# Fitting a nanobody to a winged helix protein

How do you grip a surface that offers small nonpolar side chains in one place and long, flexible charges right beside them? Alanines and leucines call for close packing, while arginines, lysine and carboxylates need either water or a polar partner. That is the problem posed by a largely helical site on our target, a winged helix DNA-binding domain protein from Burkholderiaceae.

Here is the target: MMTIESTTWRDPSVQTAPSHADREILLLTNRLKKALWRTLELELERESLSVPQWLVLSGLAQNEGGTLTHFSRSLGYDAGSLSRVIHQLRLRKLVMTDRASQDRRNALLQLSDAGFALYQTVESRTGGLPPVLTTALGRRRMMVLGGLMERAIALLEVDAIPSKSEVLSP

And here is the starting nanobody: EVQLVESGGGQVETGGSLRLSCQASGSTDSVLFYAWFRQRPGKEREFVATIRSDDGTATYGSSVKGRFTISRDNAKSTVYLQMNSLKPEDTAVYYCYAYDGNDGSWGQGTQVTVSS

Folding the sequences together gives this model.
Amino acid sequence: MMTIESTTWRDPSVQTAPSHADREILLLTNRLKKALWRTLELELERESLSVPQWLVLSGLAQNEGGTLTHFSRSLGYDAGSLSRVIHQLRLRKLVMTDRASQDRRNALLQLSDAGFALYQTVESRTGGLPPVLTTALGRRRMMVLGGLMERAIALLEVDAIPSKSEVLSP
Amino acid sequence: EVQLVESGGGQVETGGSLRLSCQASGSTDSVLFYAWFRQRPGKEREFVATIRSDDGTATYGSSVKGRFTISRDNAKSTVYLQMNSLKPEDTAVYYCYAYDGNDGSWGQGTQVTVSS
């Protein structure tokens, strides 16, 4: 247990406490996220794209579904925030909407020709993780890391972890 | 406010080569990238290649990668598409495209016909 009074420090007589490794993993995860996102954000600035805009473009280019509702769920953004993202992409003529839907949340989004060409340009520069990671660590190790991350995410997102209100009201 | 004029289309045998040109005029300093698209008979327009104005980075559609090369002559405001190892399925109208970050401009297209 780690709080202000229940810390990751441990009694010197207890040699095998796992809390140090757990805490280090949390810190490394945050640092890795920041490092990866910084690199992506710098590339996206050249194209005047935000990360959410890129995620929509990338999802459309890979045929991962095409409605506001789909992207709200898959990207974890509320519908209002995502609606503003899509609006900005439409103003730049990078994304189009299906005119037939009466409900904008269910309108089918599509890449325009410009949107697809821009996606291809950014993808060619950022094509996944920075190449230095694959070069230095090897493709097999990177696949193992990805698999462990996927499994950890699945365990944490399956309501197996109590909501914050449940944690606060024992 | 960019005008684009394609040229270099024509008829060629399977396995042959052809070079398309796209002459750009007008507000060309504002262009972020140029691209080639094509529309095959009865099909939707599809992406072929793009080239960035700032650093010349080129990207290709999967059906043409390794066979086509996009390039740009900085001095002449001209974009090229070198097409090698042509196949009958490359028969299409090829369009030059320019995008300035807010809007795009299309050429009128040039016909490429690859005979078996």

Numbering runs sequentially along each chain, without an antibody scheme. Every structure and every shift in binding here is computed, not measured.

In the starting model, the binder's Phe33, Phe47 and Tyr97 lie along the target helix that carries Ala114 and Ala117. Its CDR2 loop pairs charges with target Arg46, Glu47 and Arg125, while CDR3 reaches target Arg92, Lys93 and Leu94. Each trial makes one substitution in the best binder so far, which we call the parent.

## Trial 1: p.Thr59Ala

What p.Thr59Ala does, basically, is boost predicted binding. In CDR2, threonine rests against target Gln120 and hydrogen-bonds to target Ser124. Alanine keeps the packing and gives up the bond, while binder Thr57 settles against target Arg125 and binder Arg52 is no longer near that like charge. Perhaps those adjustments outweigh the lost bond. We carry Ala59 forward.

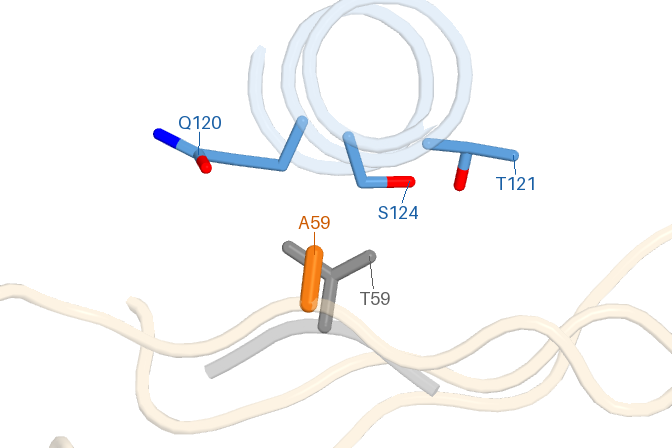
Here is p.Thr59Ala, with the old side chain gray, the new one orange, and target Gln120, Thr121 and Ser124 blue. Throughout, dashed lines are the polar contacts of just the one model drawn; a bond that most other predictions lack is treated as absent in the text.

## Trial 2: p.Asp103Ser

If p.Asp103Ser goes ahead, we expect the parent to be roughly matched as a binder. This CDR3 aspartate forms a salt bridge with target Lys93, whereas serine only grazes the lysine. The bridge may be worth little overall, since pairing charges costs them some hydration. We keep the parent.

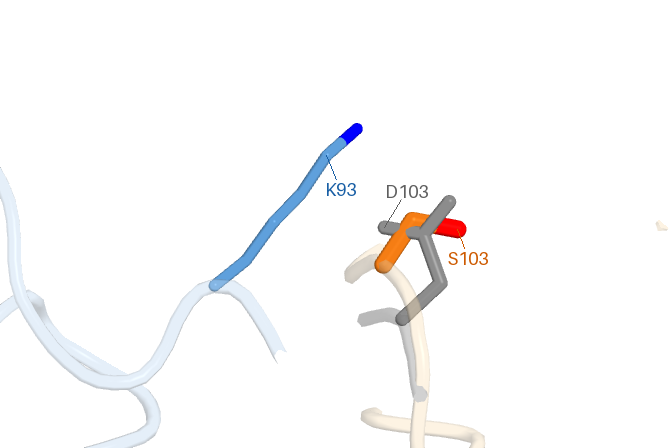
The p.Asp103Ser substitution is shown beside target Lys93.

## Trial 3: p.Arg52Glu

Where p.Arg52Glu is made, predicted affinity falls steeply. The CDR2 arginine, although close to the positive target Arg46, bridges to target Glu47 and leans on target Thr121. With glutamate, the binder cannot be placed reliably, so we have no new contacts to read. Replacing attraction to Glu47 with repulsion is a plausible cause. Arg52 stays.

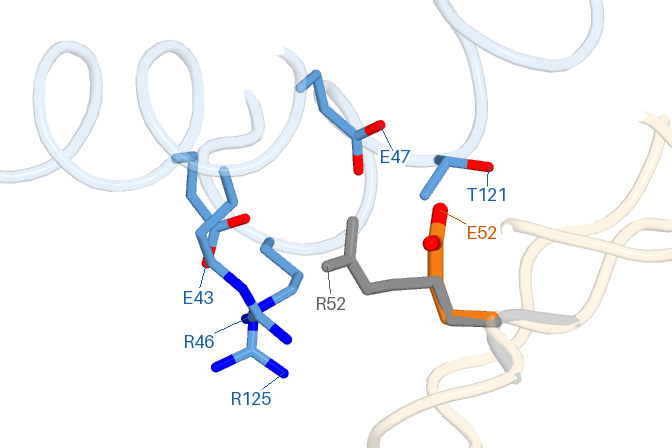
The p.Arg52Glu variant is laid onto the parent's pose, with target Glu43, Arg46, Glu47, Thr121 and Arg125.

## Trial 4: p.Asn102Ser

What p.Asn102Ser does is improve modelled binding. In CDR3, asparagine only brushes target Arg92 and Lys93, and serine is just as lightly engaged with those residues and target Leu91. The contacts do not explain the gain. Ser102 joins Ala59 in the parent.

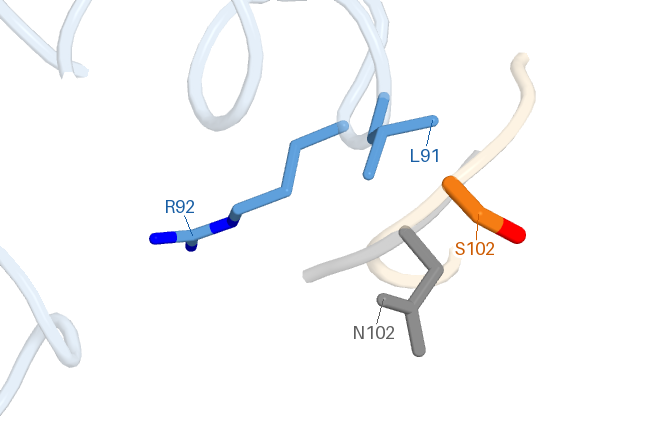
We see p.Asn102Ser with target Leu91 and Arg92.

## Trial 5: p.Arg52Asn

If p.Arg52Asn goes ahead, the parent is predicted to remain the better binder. Arginine's salt bridge to target Glu47 and its packing against target Arg46 and Thr121 give way to faint contact with Glu47 and Thr121. Elsewhere, binder Phe33 gains target Leu118, and the backbone of binder Gly101 bonds to target Arg92, apparently without compensating. Even a neutral replacement loses, suggesting that arginine's reach and charge matter, and we retain it.

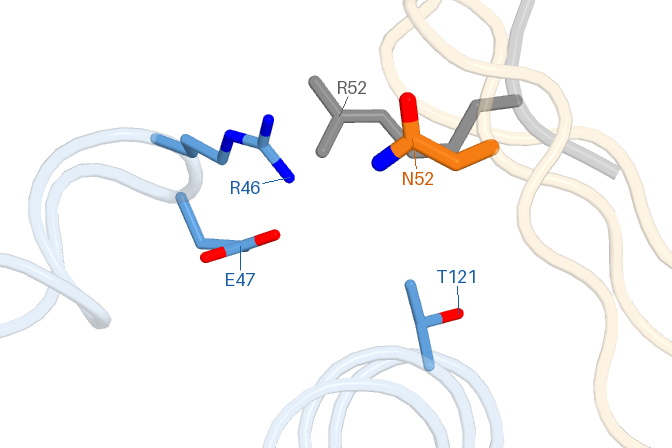
This view shows p.Arg52Asn with target Arg46, Glu47 and Thr121.

## Trial 6: p.Asp103Ile

Where p.Asp103Ile is made, computed affinity slips. The salt bridge to target Lys93 disappears, isoleucine finds no lasting partner, and binder Arg52 comes near the like charge of target Arg125. Serine sheds the same bridge without evident cost, so the likelier trouble is a branched, greasy side chain at a position suited to polar ones. The parent stands.

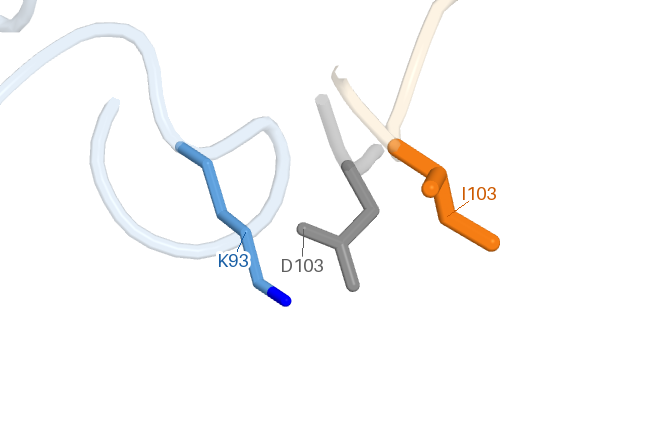
Here p.Asp103Ile appears next to target Lys93.

## Trial 7: p.Arg52Trp

What p.Arg52Trp does is sharply reduce predicted binding. No trustworthy arrangement of the complex emerges. Tryptophan cannot reproduce arginine's salt bridge to target Glu47, and its rigid rings may fit poorly where a flexible chain lies against target Arg46 and Thr121. We keep arginine.

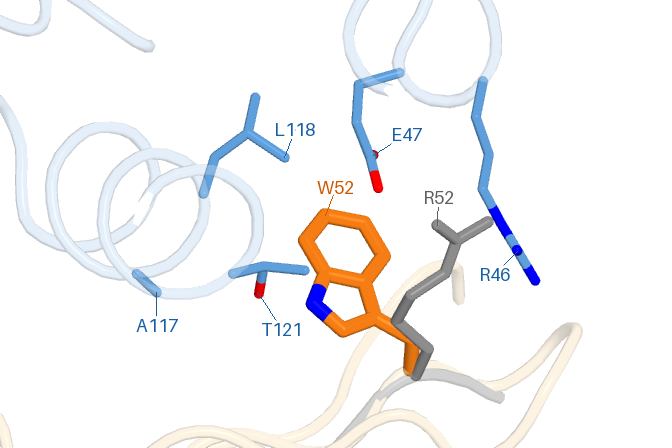
The p.Arg52Trp variant is superposed on the parent's pose, with target Arg46, Glu47, Ala117, Leu118 and Thr121.

## Trial 8: p.Asp103Ser

If p.Asp103Ser goes ahead now, with Ser102 next door, the parent is again about matched in predicted binding. As before, the salt bridge to target Lys93 dwindles to a glancing contact. That bridge looks dispensable in both backgrounds, but with nothing gained, Asp103 stays.

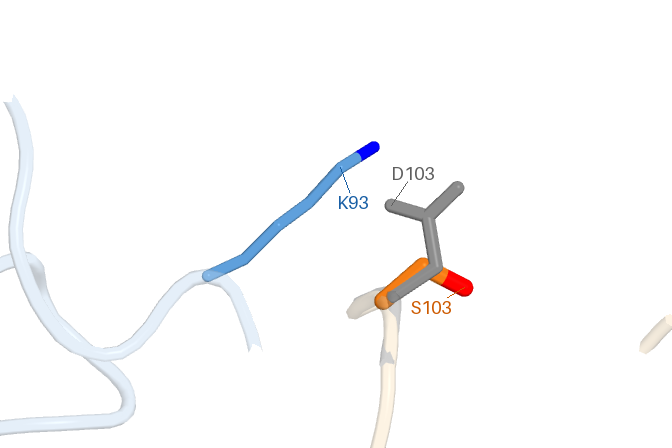
Target Lys93 is drawn alongside p.Asp103Ser.

## Trial 9: p.Phe33Val

Where p.Phe33Val is made, modelled affinity drops. The CDR1 phenylalanine covers target Ala114 and Ala117, while valine scarcely reaches target Ala117, Leu118 and Thr121. Binder Tyr97 picks up target Asp113, but that does not rescue the design. Alanines project so little that the binder probably has to supply the bulk. Phe33 remains.

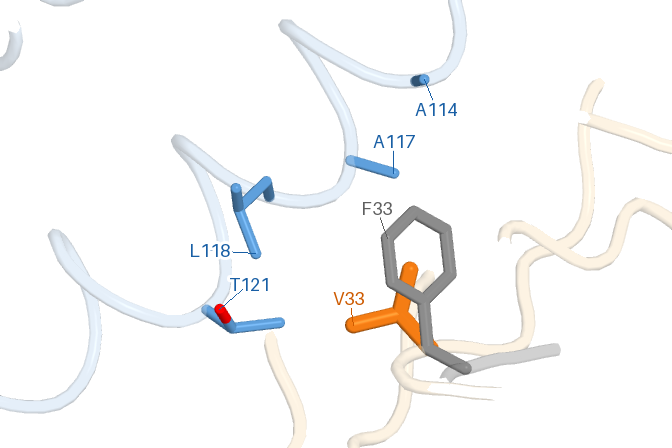
We see p.Phe33Val with target Ala114, Ala117, Leu118 and Thr121.

## Trial 10: p.Phe33Tyr

What p.Phe33Tyr does, basically, is weaken predicted binding. Tyrosine preserves the ring's contacts with target Ala114 and Ala117 and adds a hydrogen bond to the Ala114 backbone. Why would that lose? Possibly stripping water from the hydroxyl in this nonpolar patch costs more than the bond returns. We stay with phenylalanine.

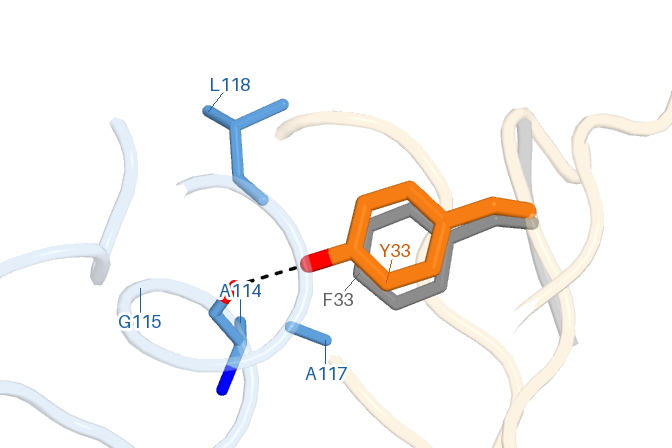
This view shows p.Phe33Tyr with target Ala114, Gly115, Ala117 and Leu118.

## Trial 11: p.Gly101Lys

If p.Gly101Lys goes ahead, we expect the parent to bind better than the variant. The CDR3 glycine only skims target Arg92, whereas lysine makes a backbone hydrogen bond to it. Binder Phe33 and Thr50 also gain packing against target Leu118 and Thr121, respectively. These added contacts leave the loss unexplained, though the loop may need glycine's flexibility. Gly101 stays.

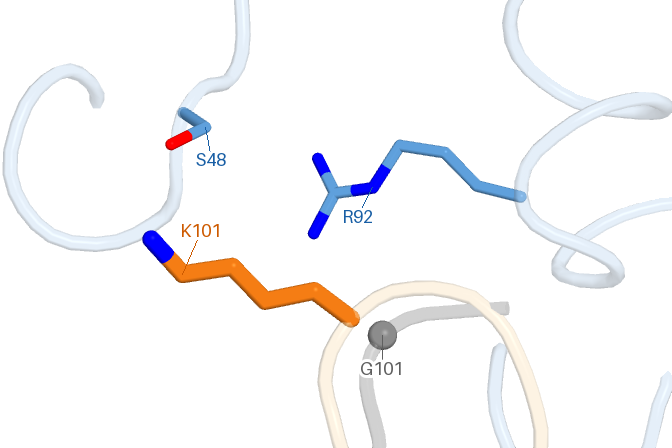
Here is p.Gly101Lys with target Ser48 and Arg92.

## Trial 12: p.Ser53Thr

Where p.Ser53Thr is made, predicted affinity is essentially preserved. Neither residue at this CDR2 position holds a persistent contact with the target, so the extra methyl group presumably has little to act on. The parent is unchanged.

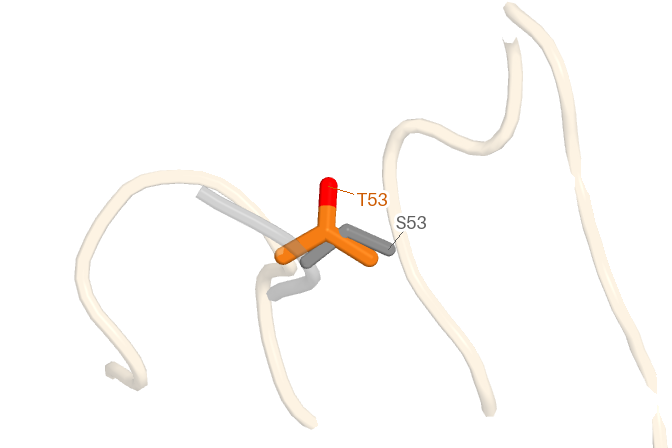
The p.Ser53Thr substitution is shown with no target residue near enough to draw.

## Trial 13: p.Thr50Met

What p.Thr50Met does is cut computed binding severely. In CDR2, threonine sits just within reach of target Ala117 and Thr121, and with methionine the model finds no dependable binding mode. Light contact need not mean spare room: the longer chain may crowd the helix or its own neighbors. We keep Thr50.

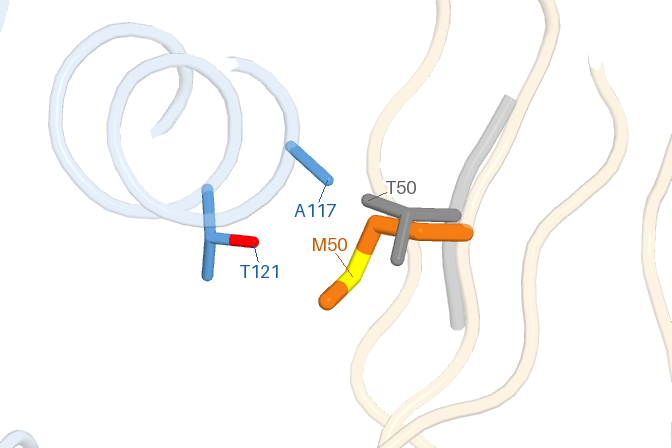
The p.Thr50Met variant is laid onto the parent's pose, with target Ala117 and Thr121.

## Trial 14: p.Ala58Gln

If p.Ala58Gln goes ahead, variant and parent are predicted to bind about equally. Alanine and glutamine both make only marginal contact with target Ser124, which suggests that this CDR2 side chain points largely away from the interface. Ala58 remains.

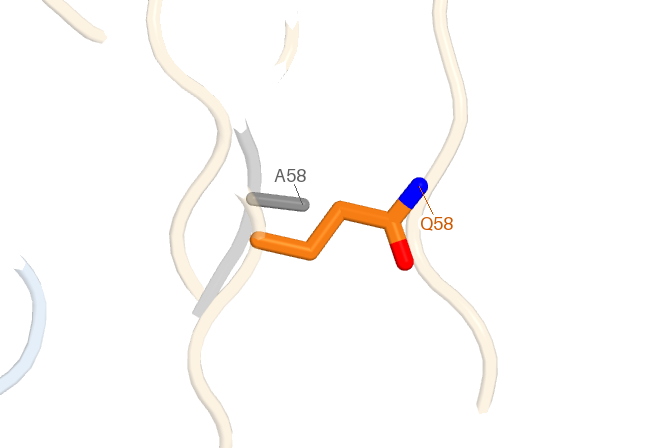
Here is p.Ala58Gln, with no target residue close enough to include.

## Trial 15: p.Thr57Tyr

Where p.Thr57Tyr is made, predicted affinity climbs. The CDR2 threonine touches and hydrogen-bonds to target Arg125. Tyrosine spreads across target Thr121, Ser124 and Arg125, hydrogen-bonding to the Ser124 side chain and to the backbone of both Ser124 and Arg125. Broader packing together with satisfied polar groups probably explains the gain. We carry Tyr57 forward.

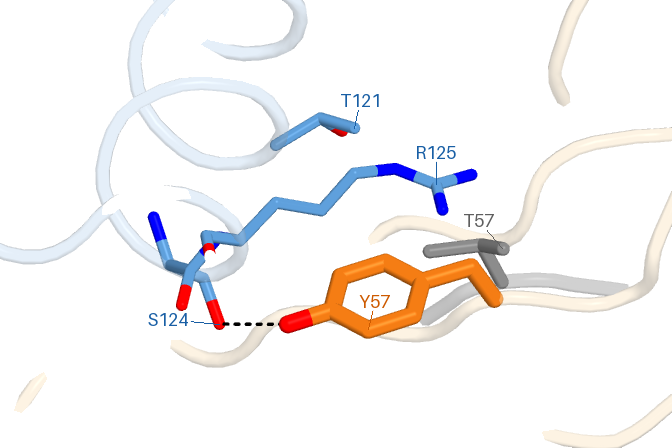
We see p.Thr57Tyr with target Thr121, Ser124 and Arg125.

## The design with p.Thr57Tyr + p.Thr59Ala + p.Asn102Ser

Our best design overall is this one: EVQLVESGGGQVETGGSLRLSCQASGSTDSVLFYAWFRQRPGKEREFVATIRSDDGYAAYGSSVKGRFTISRDNAKSTVYLQMNSLKPEDTAVYYCYAYDGSDGSWGQGTQVTVSS

It is predicted to bind far better than the starting nanobody, although confidence in its modelled interface is only moderate.

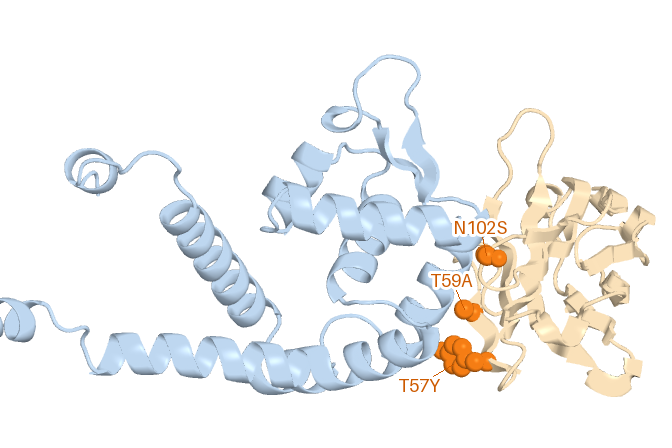
The whole final complex shows the target in pale blue, the binder in pale orange, and the side chains that differ from the start as orange spheres.

So what does this target want? The predictions favor aromatic cover for its helix: binder Phe33 over target Ala114 and Ala117, and binder Tyr57 across target Thr121, Ser124 and Arg125. They favor arginine at binder position 52, facing target Glu47, and small residues at binder positions 59, 101 and 102. Binder position 103 accepts aspartate or serine.

Other modelled contacts persist but go untested. Binder Phe37, Arg45 and Trp106 meet target Asp113, binder Asp54 and Asp55 pair with target arginines, and binder Phe47, Tyr97 and Tyr99 add aromatic packing.

On the binder, the predictions argue against giving up Arg52, shrinking Phe33 or adding a hydroxyl to it, and placing methionine at 50, lysine at 101 or isoleucine at 103. They favor side chains whose size and polarity suit their surroundings, and an extra hydrogen bond alone is no guarantee of that.